Q: How can a nanobody grip a protein surface where greasy and aromatic side chains lie among charged ones, and where helices give way to loops with polar backbone groups? The target is a bacterial MarR family transcriptional regulator.

Target sequence: MSYSLEQRRVYLDMIDQVGQRWLHLFRGDPEMYSAAYWDLLTSLWRAGQPMRKTDALAAMHGIRSAHTAGKYVDAAISRGLILEEDNPRDARSKVLRLAPQTQERLDAFFEEAVGDLVDAARRVEAHQD

Starting nanobody: QVQLQESGGGLVQAGGSLRLSCAASEHKGRLIAAGWFRQAPGKEREFVAAIVVVIGDTYYADSVKGRFTISRDNAKRTQYLQMSSLKPEDTAVYYCAAVYSFFGFDLYGDYDYWGQGTQVTVSS

Structure prediction before any mutation:
Amino acid sequence: MSYSLEQRRVYLDMIDQVGQRWLHLFRGDPEMYSAAYWDLLTSLWRAGQPMRKTDALAAMHGIRSAHTAGKYVDAAISRGLILEEDNPRDARSKVLRLAPQTQERLDAFFEEAVGDLVDAARRVEAHQD
Amino acid sequence: QVQLQESGGGLVQAGGSLRLSCAASEHKGRLIAAGWFRQAPGKEREFVAAIVVVIGDTYYADSVKGRFTISRDNAKRTQYLQMSSLKPEDTAVYYCAAVYSFFGFDLYGDYDYWGQGTQVTVSS
């Protein structure tokens, strides 16, 4: 099955809308507009439980060095977006989790994003024939 | 591919004003952000100003707040940097930049496309 140019544009419009919701989530803090924070925060959200810090650093796919990835993690901690705790299974390592308010905001964000997906799917189907 | 072309640079006396323009070729993607950066000889490129077009917010480096204004005419695909109260420290090559990809976006550094630059020289 192939999709028309119009159907492909509907998909891109949905992606842009989700991106715009993300930017509005962090309005007033332009340092958070980096895609690294998308990777970091959504990976923690997807995990649903504490994540080893080393795994969280690796989740930032566009970041070329662990040192730079660490700066994004440190900034997220200092802003109160995520929490760092001792790993109960390995005293030499740390785990990261979303702060409660961040969890709630991302839950709402993803509920709205699923709505955008459903709306886009309806528009694509309306163009099929 | 987007082509960015700066204009409006030149020599100006301290306290003067200058308006930079940056025209973009047509691009079918949605412009996420437009920015201005500058680089003085022997220094690293530094952020000057940006407009995040999709949300309508503007941002400025502390060194230029109150003196510089970024704006954009979307119909003409042109962004502007109005510079006033210019100081010798503002002397640099000024670059415009644009981002059309949400997930590669870094307001302060990594833009998708860059102009070739225009020289601004502020004499005392």

A: It has to cover the nonpolar surface while leaving buried polar groups with partners. Every structure and binding effect here, however plausible, is computed rather than measured. Numbering runs sequentially along each chain, not by an antibody scheme. Each design is built on the best so far, the reference, and compared with it.

Q: Binder R30 in CDR1 forms a salt bridge with target D16, and I55 in CDR2 rests against target H24. Is R30K+I55V favourable for binding?

A: Yes, it is predicted to be, and it becomes the reference. K30 has no steady partner, but V55 touches target L23 and H24 and makes a backbone hydrogen bond to R27. Binder L107 gains packing and a backbone hydrogen bond with target Y33, while binder D57 loses its packing against target R27. The gains may outweigh the lost salt bridge, though neither swap can be credited alone.

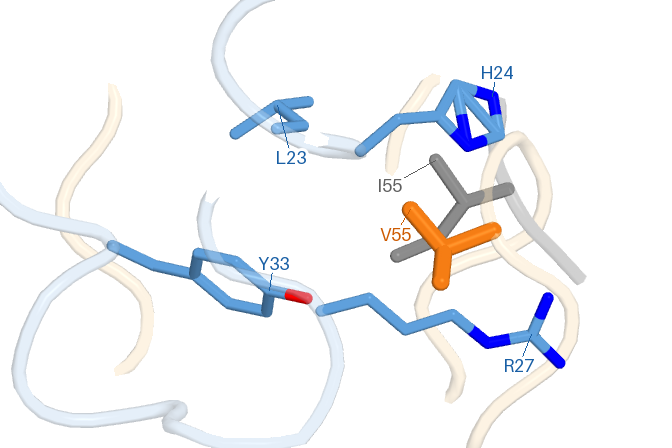
I55V beside target L23, H24, R27 and Y33, with the old side chain gray, the new one orange and target residues blue. These views use one predicted model apiece and draw its polar contacts as dashes; the text follows the consensus of the predictions, so the two can differ.

Q: L107 in CDR3 lies against target P30 and Y33, with that backbone bond to Y33. What is the outcome of L107I?

A: A large predicted reduction in binding, with no reliable placement on the target. Moving the branch next to the main chain may disturb both the packing and the backbone pairing.

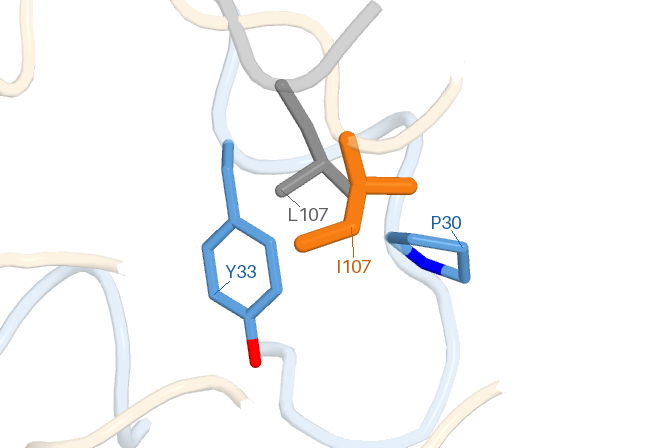
L107I with target P30 and Y33.

Q: D106 in CDR3 only grazes target Y33 and Y72. Might D106H bind more poorly?

A: Yes, poorer binding is expected, and the bound arrangement is uncertain. Aspartate's sparse contacts do not explain this; perhaps its size or charge helps shape the loop.

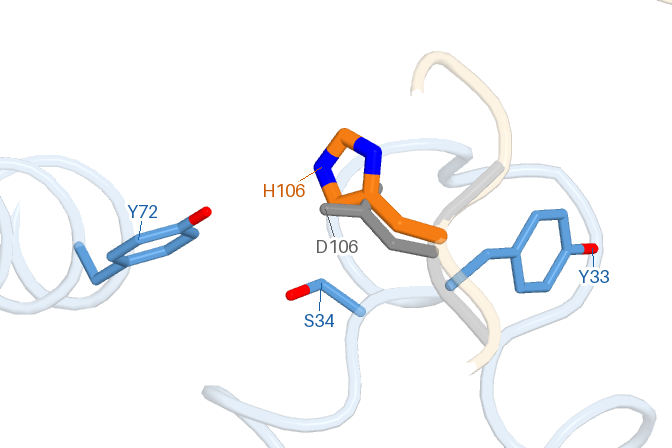
D106H near target Y33, S34 and Y72.

Q: Is D106Q, at the same lightly touching position, favourable?

A: No, it is predicted to be unfavourable. Q106 just brushes target S34. Binder F103 loses target W38, binder F105 and L107 lose their backbone bonds to target A35 and Y33, and binder K28 approaches the like charge of target R9. This suggests that D106 helps position its neighbours.

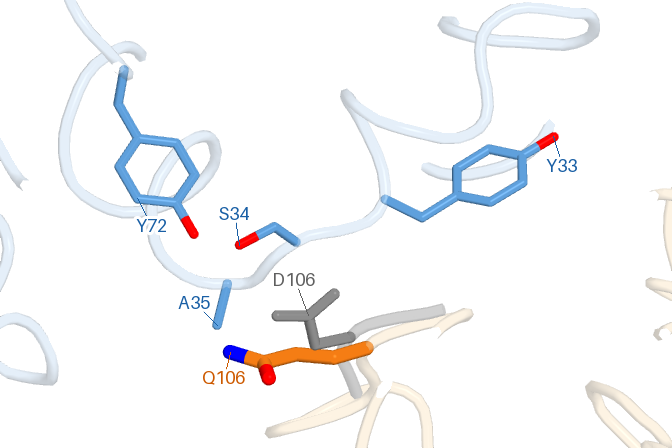
D106Q with target Y33, S34, A35 and Y72.

Q: F102 in CDR3 sits against target G19, W22, L23 and W38, while binder D106 makes little contact. What comes of F102L+D106N?

A: A large drop in computed binding, with no dependable complex. Leucine probably cannot cover what the ring covers, but the loss of aspartate may also contribute.

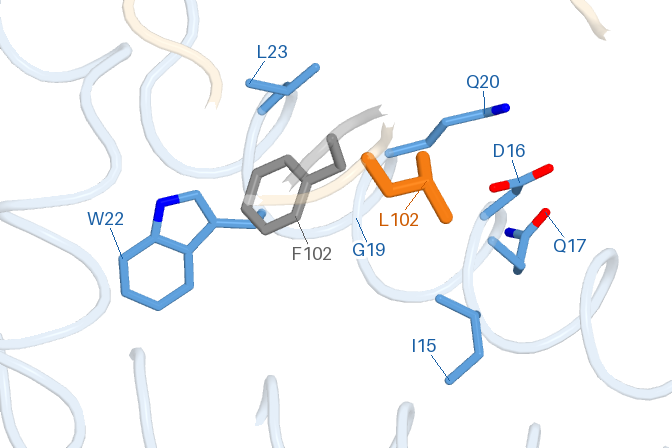
F102L laid onto the reference pose, near target G19, W22 and L23.

Q: In CDR2, V54 touches target Q20 and L23, and D57 forms a salt bridge with target R27. Might V54I+D57N bind more poorly?

A: Yes, much poorer binding is expected, and no convincing bound structure emerges. Added bulk at 54 or lost charge at 57 could be responsible.

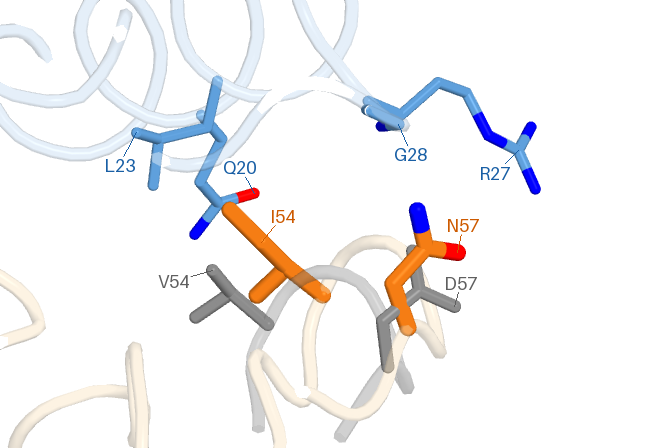
V54I+D57N with target Q20, L23, R27 and G28.

Q: Y59 in CDR2 leans on target P30 and Y33. Is Y59V favourable?

A: Yes, the prediction is favourable, and the swap is kept. V59 still touches target P30, and binder D57 now packs against target Y33 and hydrogen-bonds to it. Removing the ring may give D57 room, apparently enough to offset binder K28 nearing the positive target R9.

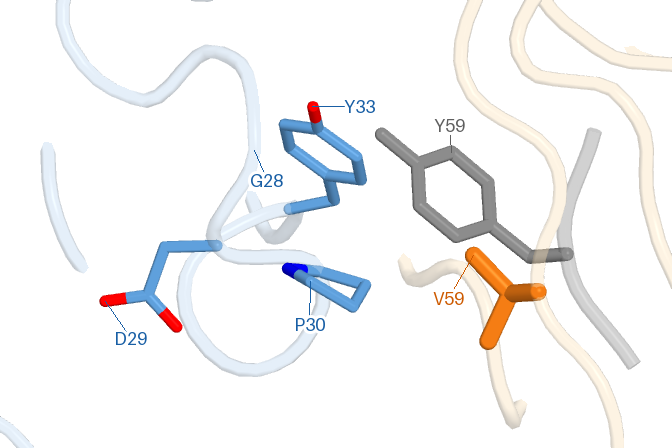
Y59V beside target G28, D29, P30 and Y33.

Q: F105 in CDR3 contacts target L23 and Y33, and its backbone pairs with that of target A35. What does F105Y do?

A: It sharply reduces predicted binding and leaves the placement unresolved. The added hydroxyl may be crowded, or buried without a partner.

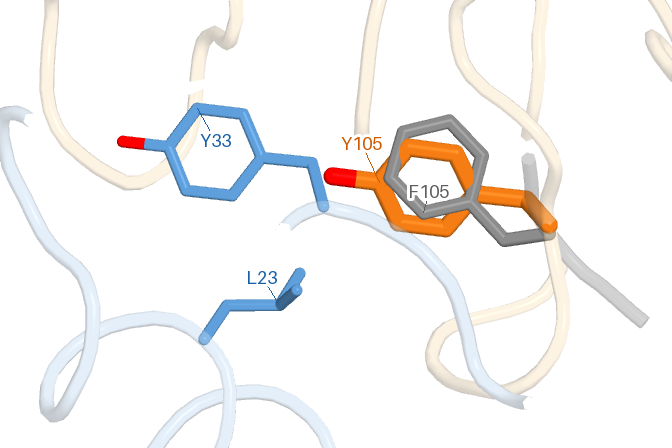
F105Y laid onto the reference pose, with target L23 and Y33.

Q: V52 in CDR2 touches target Y33. Binder D57 also touches that ring, and hydrogen-bonds to target Y33 and the G28 backbone. Might V52I+D57N weaken binding?

A: Yes, far weaker binding is expected, with no trustworthy pose. Both designs containing D57N fare badly, which casts suspicion on it, but each also enlarges a valine, so the cause stays open.

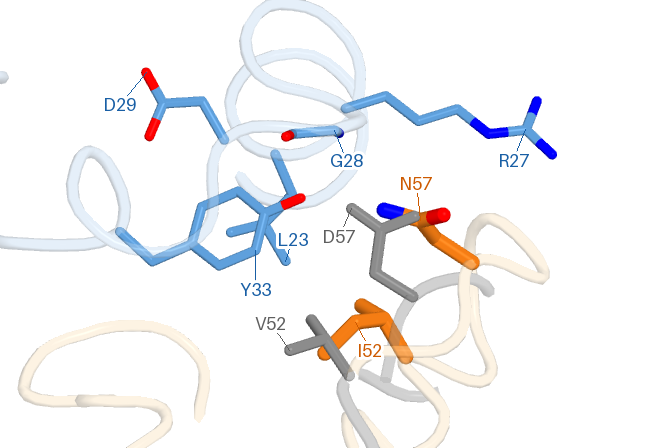
V52I+D57N with target L23, R27, G28 and Y33.

Q: Binder V55 now lies among target L23, H24, R27 and Y33. Is V55L favourable?

A: Yes, modelled binding improves, and this becomes the reference. L55 keeps those partners and makes a backbone hydrogen bond to target R27. Binder L107 and Y108 gain packing against target P30, while binder D57 loses its packing against target Y33. Since the starting isoleucine is the same size, leucine's advantage may lie in its shape, with the branch farther from the backbone.

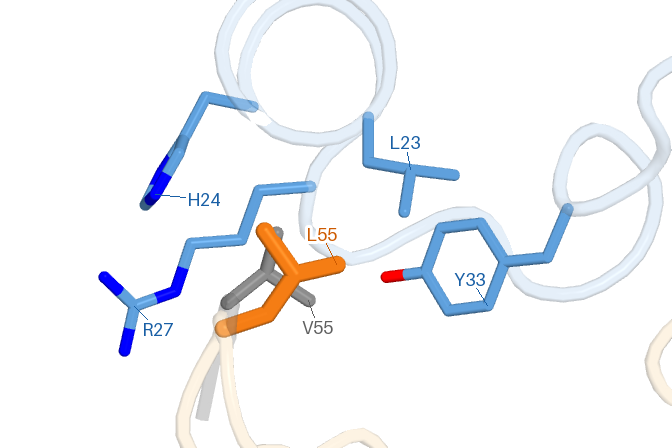
V55L among target L23, H24, R27 and Y33.

Q: Binder V54 rests on target Q20 and has a backbone hydrogen bond to target H24. What is the outcome of V54S?

A: A predicted reduction. S54 touches target Q20 and hydrogen-bonds to it, but the H24 bond goes, and binder L107 loses target P30. The new polar contact probably does not repay the loss of valine's nonpolar bulk.

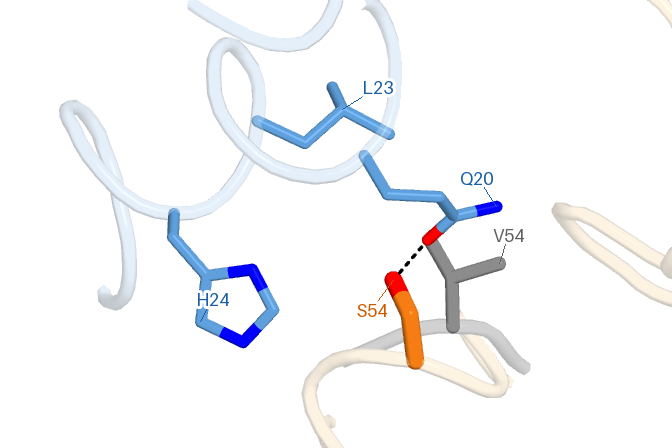
V54S with target Q20, L23 and H24.

Q: I32 in CDR1 scarcely reaches target L23, and D110 in CDR3 has no lasting target contact. Might I32V+D110G bind more poorly?

A: No, it is expected to bind better, and both swaps carry forward. V32 still only skims target L23, and G110 has no steady partner. Binder D106 gains a hydrogen bond to target S34, while binder L55 loses packing against target R27. Contacts at the swapped positions do not explain the gain; an indirect adjustment of the loops is possible.

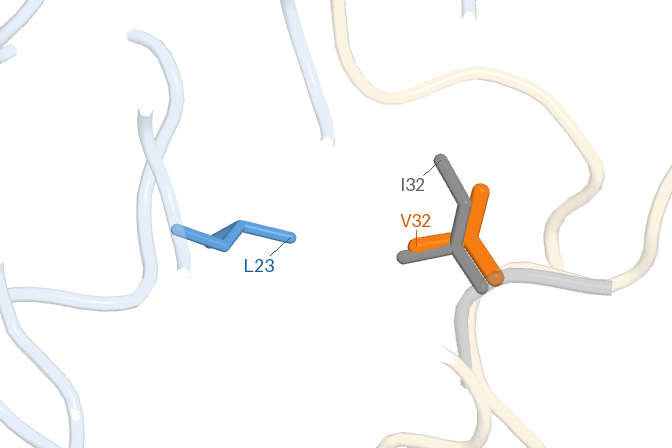
I32V near target L23.

Q: Binder F102 now spans target G19, W22, L23, S34, A35 and W38, and binder F105 retains target L23, Y33 and A35. Is F102L+F105R favourable?

A: No, it is predicted to be strongly unfavourable, with no settled binding mode. Two rings disappear and a charge enters a largely nonpolar patch; either swap could do the damage.

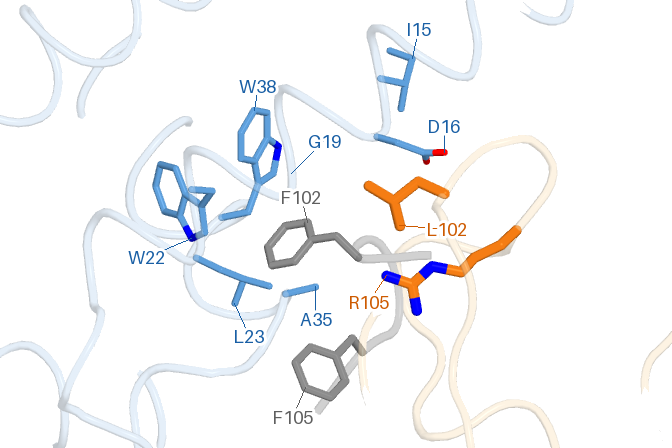
F102L+F105R laid onto the reference pose, with target G19, W22, L23, A35 and W38.

Q: Binder V59 touches target P30, and F103 in CDR3 covers target I15 and W38. How does V59F+F103L fare?

A: Computed binding falls steeply, and no reliable complex forms. A ring at 59 may bring back crowding, while leucine at 103 may fit the tryptophan less well. The two effects cannot be separated.

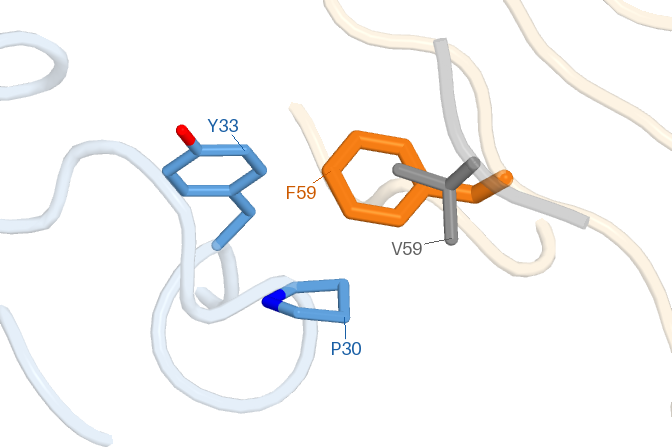
V59F beside target P30 and Y33.

Q: Binder F105 lies on target L23 and Y33, and binder D106 touches and hydrogen-bonds to target S34. Might F105N+D106E bind more poorly?

A: Yes, it is expected to be far poorer, with its position on the target unclear. Asparagine gives up the ring's nonpolar surface, and glutamate may be too long for the serine contact.

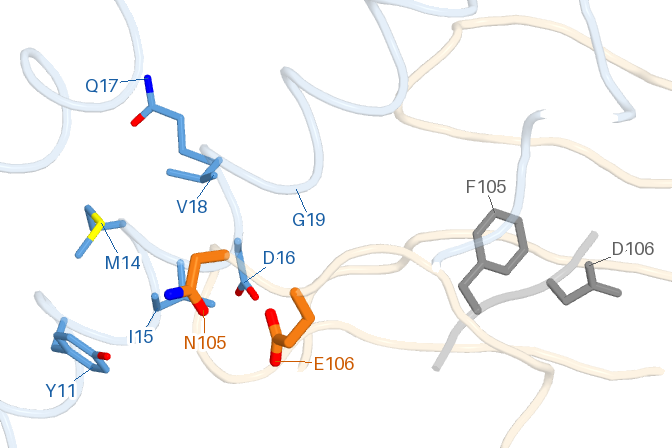
F105N+D106E laid onto the reference pose, with target Y11, M14, I15 and G19 among the residues drawn.

Q: Binder V52 sits against target Y33. What is the outcome of V52Y?

A: A large predicted reduction, without a credible pose. Together with the design containing V52I, this suggests little spare room there.

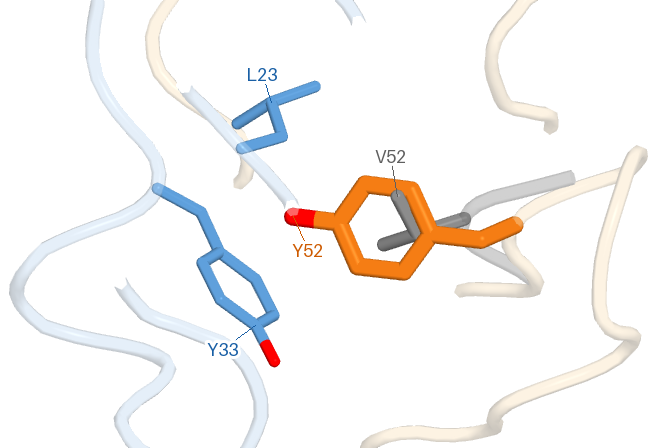
V52Y laid onto the reference pose, with target L23 and Y33.

Q: Given binder D106's hydrogen bond to target S34, is D106P favourable?

A: No, the prediction is strongly unfavourable, and the placement is unreliable. Proline removes the carboxylate and constrains the backbone, plausibly disrupting the bonds made on either side by binder F105 and L107.

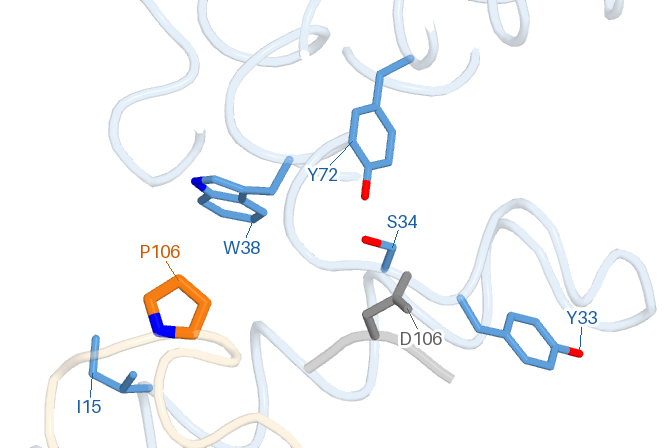
D106P laid onto the reference pose, near target Y33, S34, W38 and Y72.

Q: Which design is best overall?

A: The one carrying R30K+I32V+I55L+Y59V+D110G. It is predicted to bind far better than the start, with moderate confidence in the interface. In this complex, binder K30 hydrogen-bonds to target Q20.

Final sequence: QVQLQESGGGLVQAGGSLRLSCAASEHKGKLVAAGWFRQAPGKEREFVAAIVVVLGDTVYADSVKGRFTISRDNAKRTQYLQMSSLKPEDTAVYYCAAVYSFFGFDLYGGYDYWGQGTQVTVSS

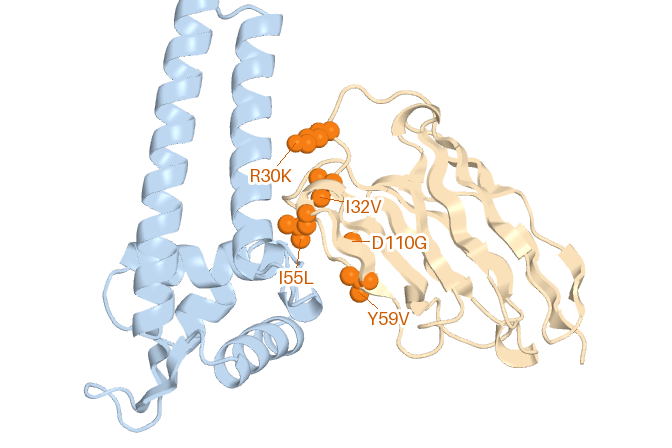
The whole final complex, with the target pale blue, the binder pale orange and side chains that differ from the start as orange spheres.

Q: What does this target want from a binder?

A: The predictions favour a CDR3 with nonpolar rings: F102 against target G19, W22, L23 and W38, F103 against target I15 and W38, and F105 against target L23 and Y33. Only position 105 is changed alone, so the case for the other two is less direct. Binder F105 and L107 pair with the target backbone at A35 and Y33, and the aspartate between them reaches target S34.

In CDR2, they favour aliphatic side chains of fitting size: valines at 52, 54 and 59 against target Y33, Q20 and P30 respectively, and leucine at 55 against target L23, H24 and Y33. Binder D57 adds a hydrogen bond to target Y33. On the binder, they argue against bulk at 52, serine at 54, added polarity at 105, isoleucine at 107 and replacing D106, even where it seems to touch very little.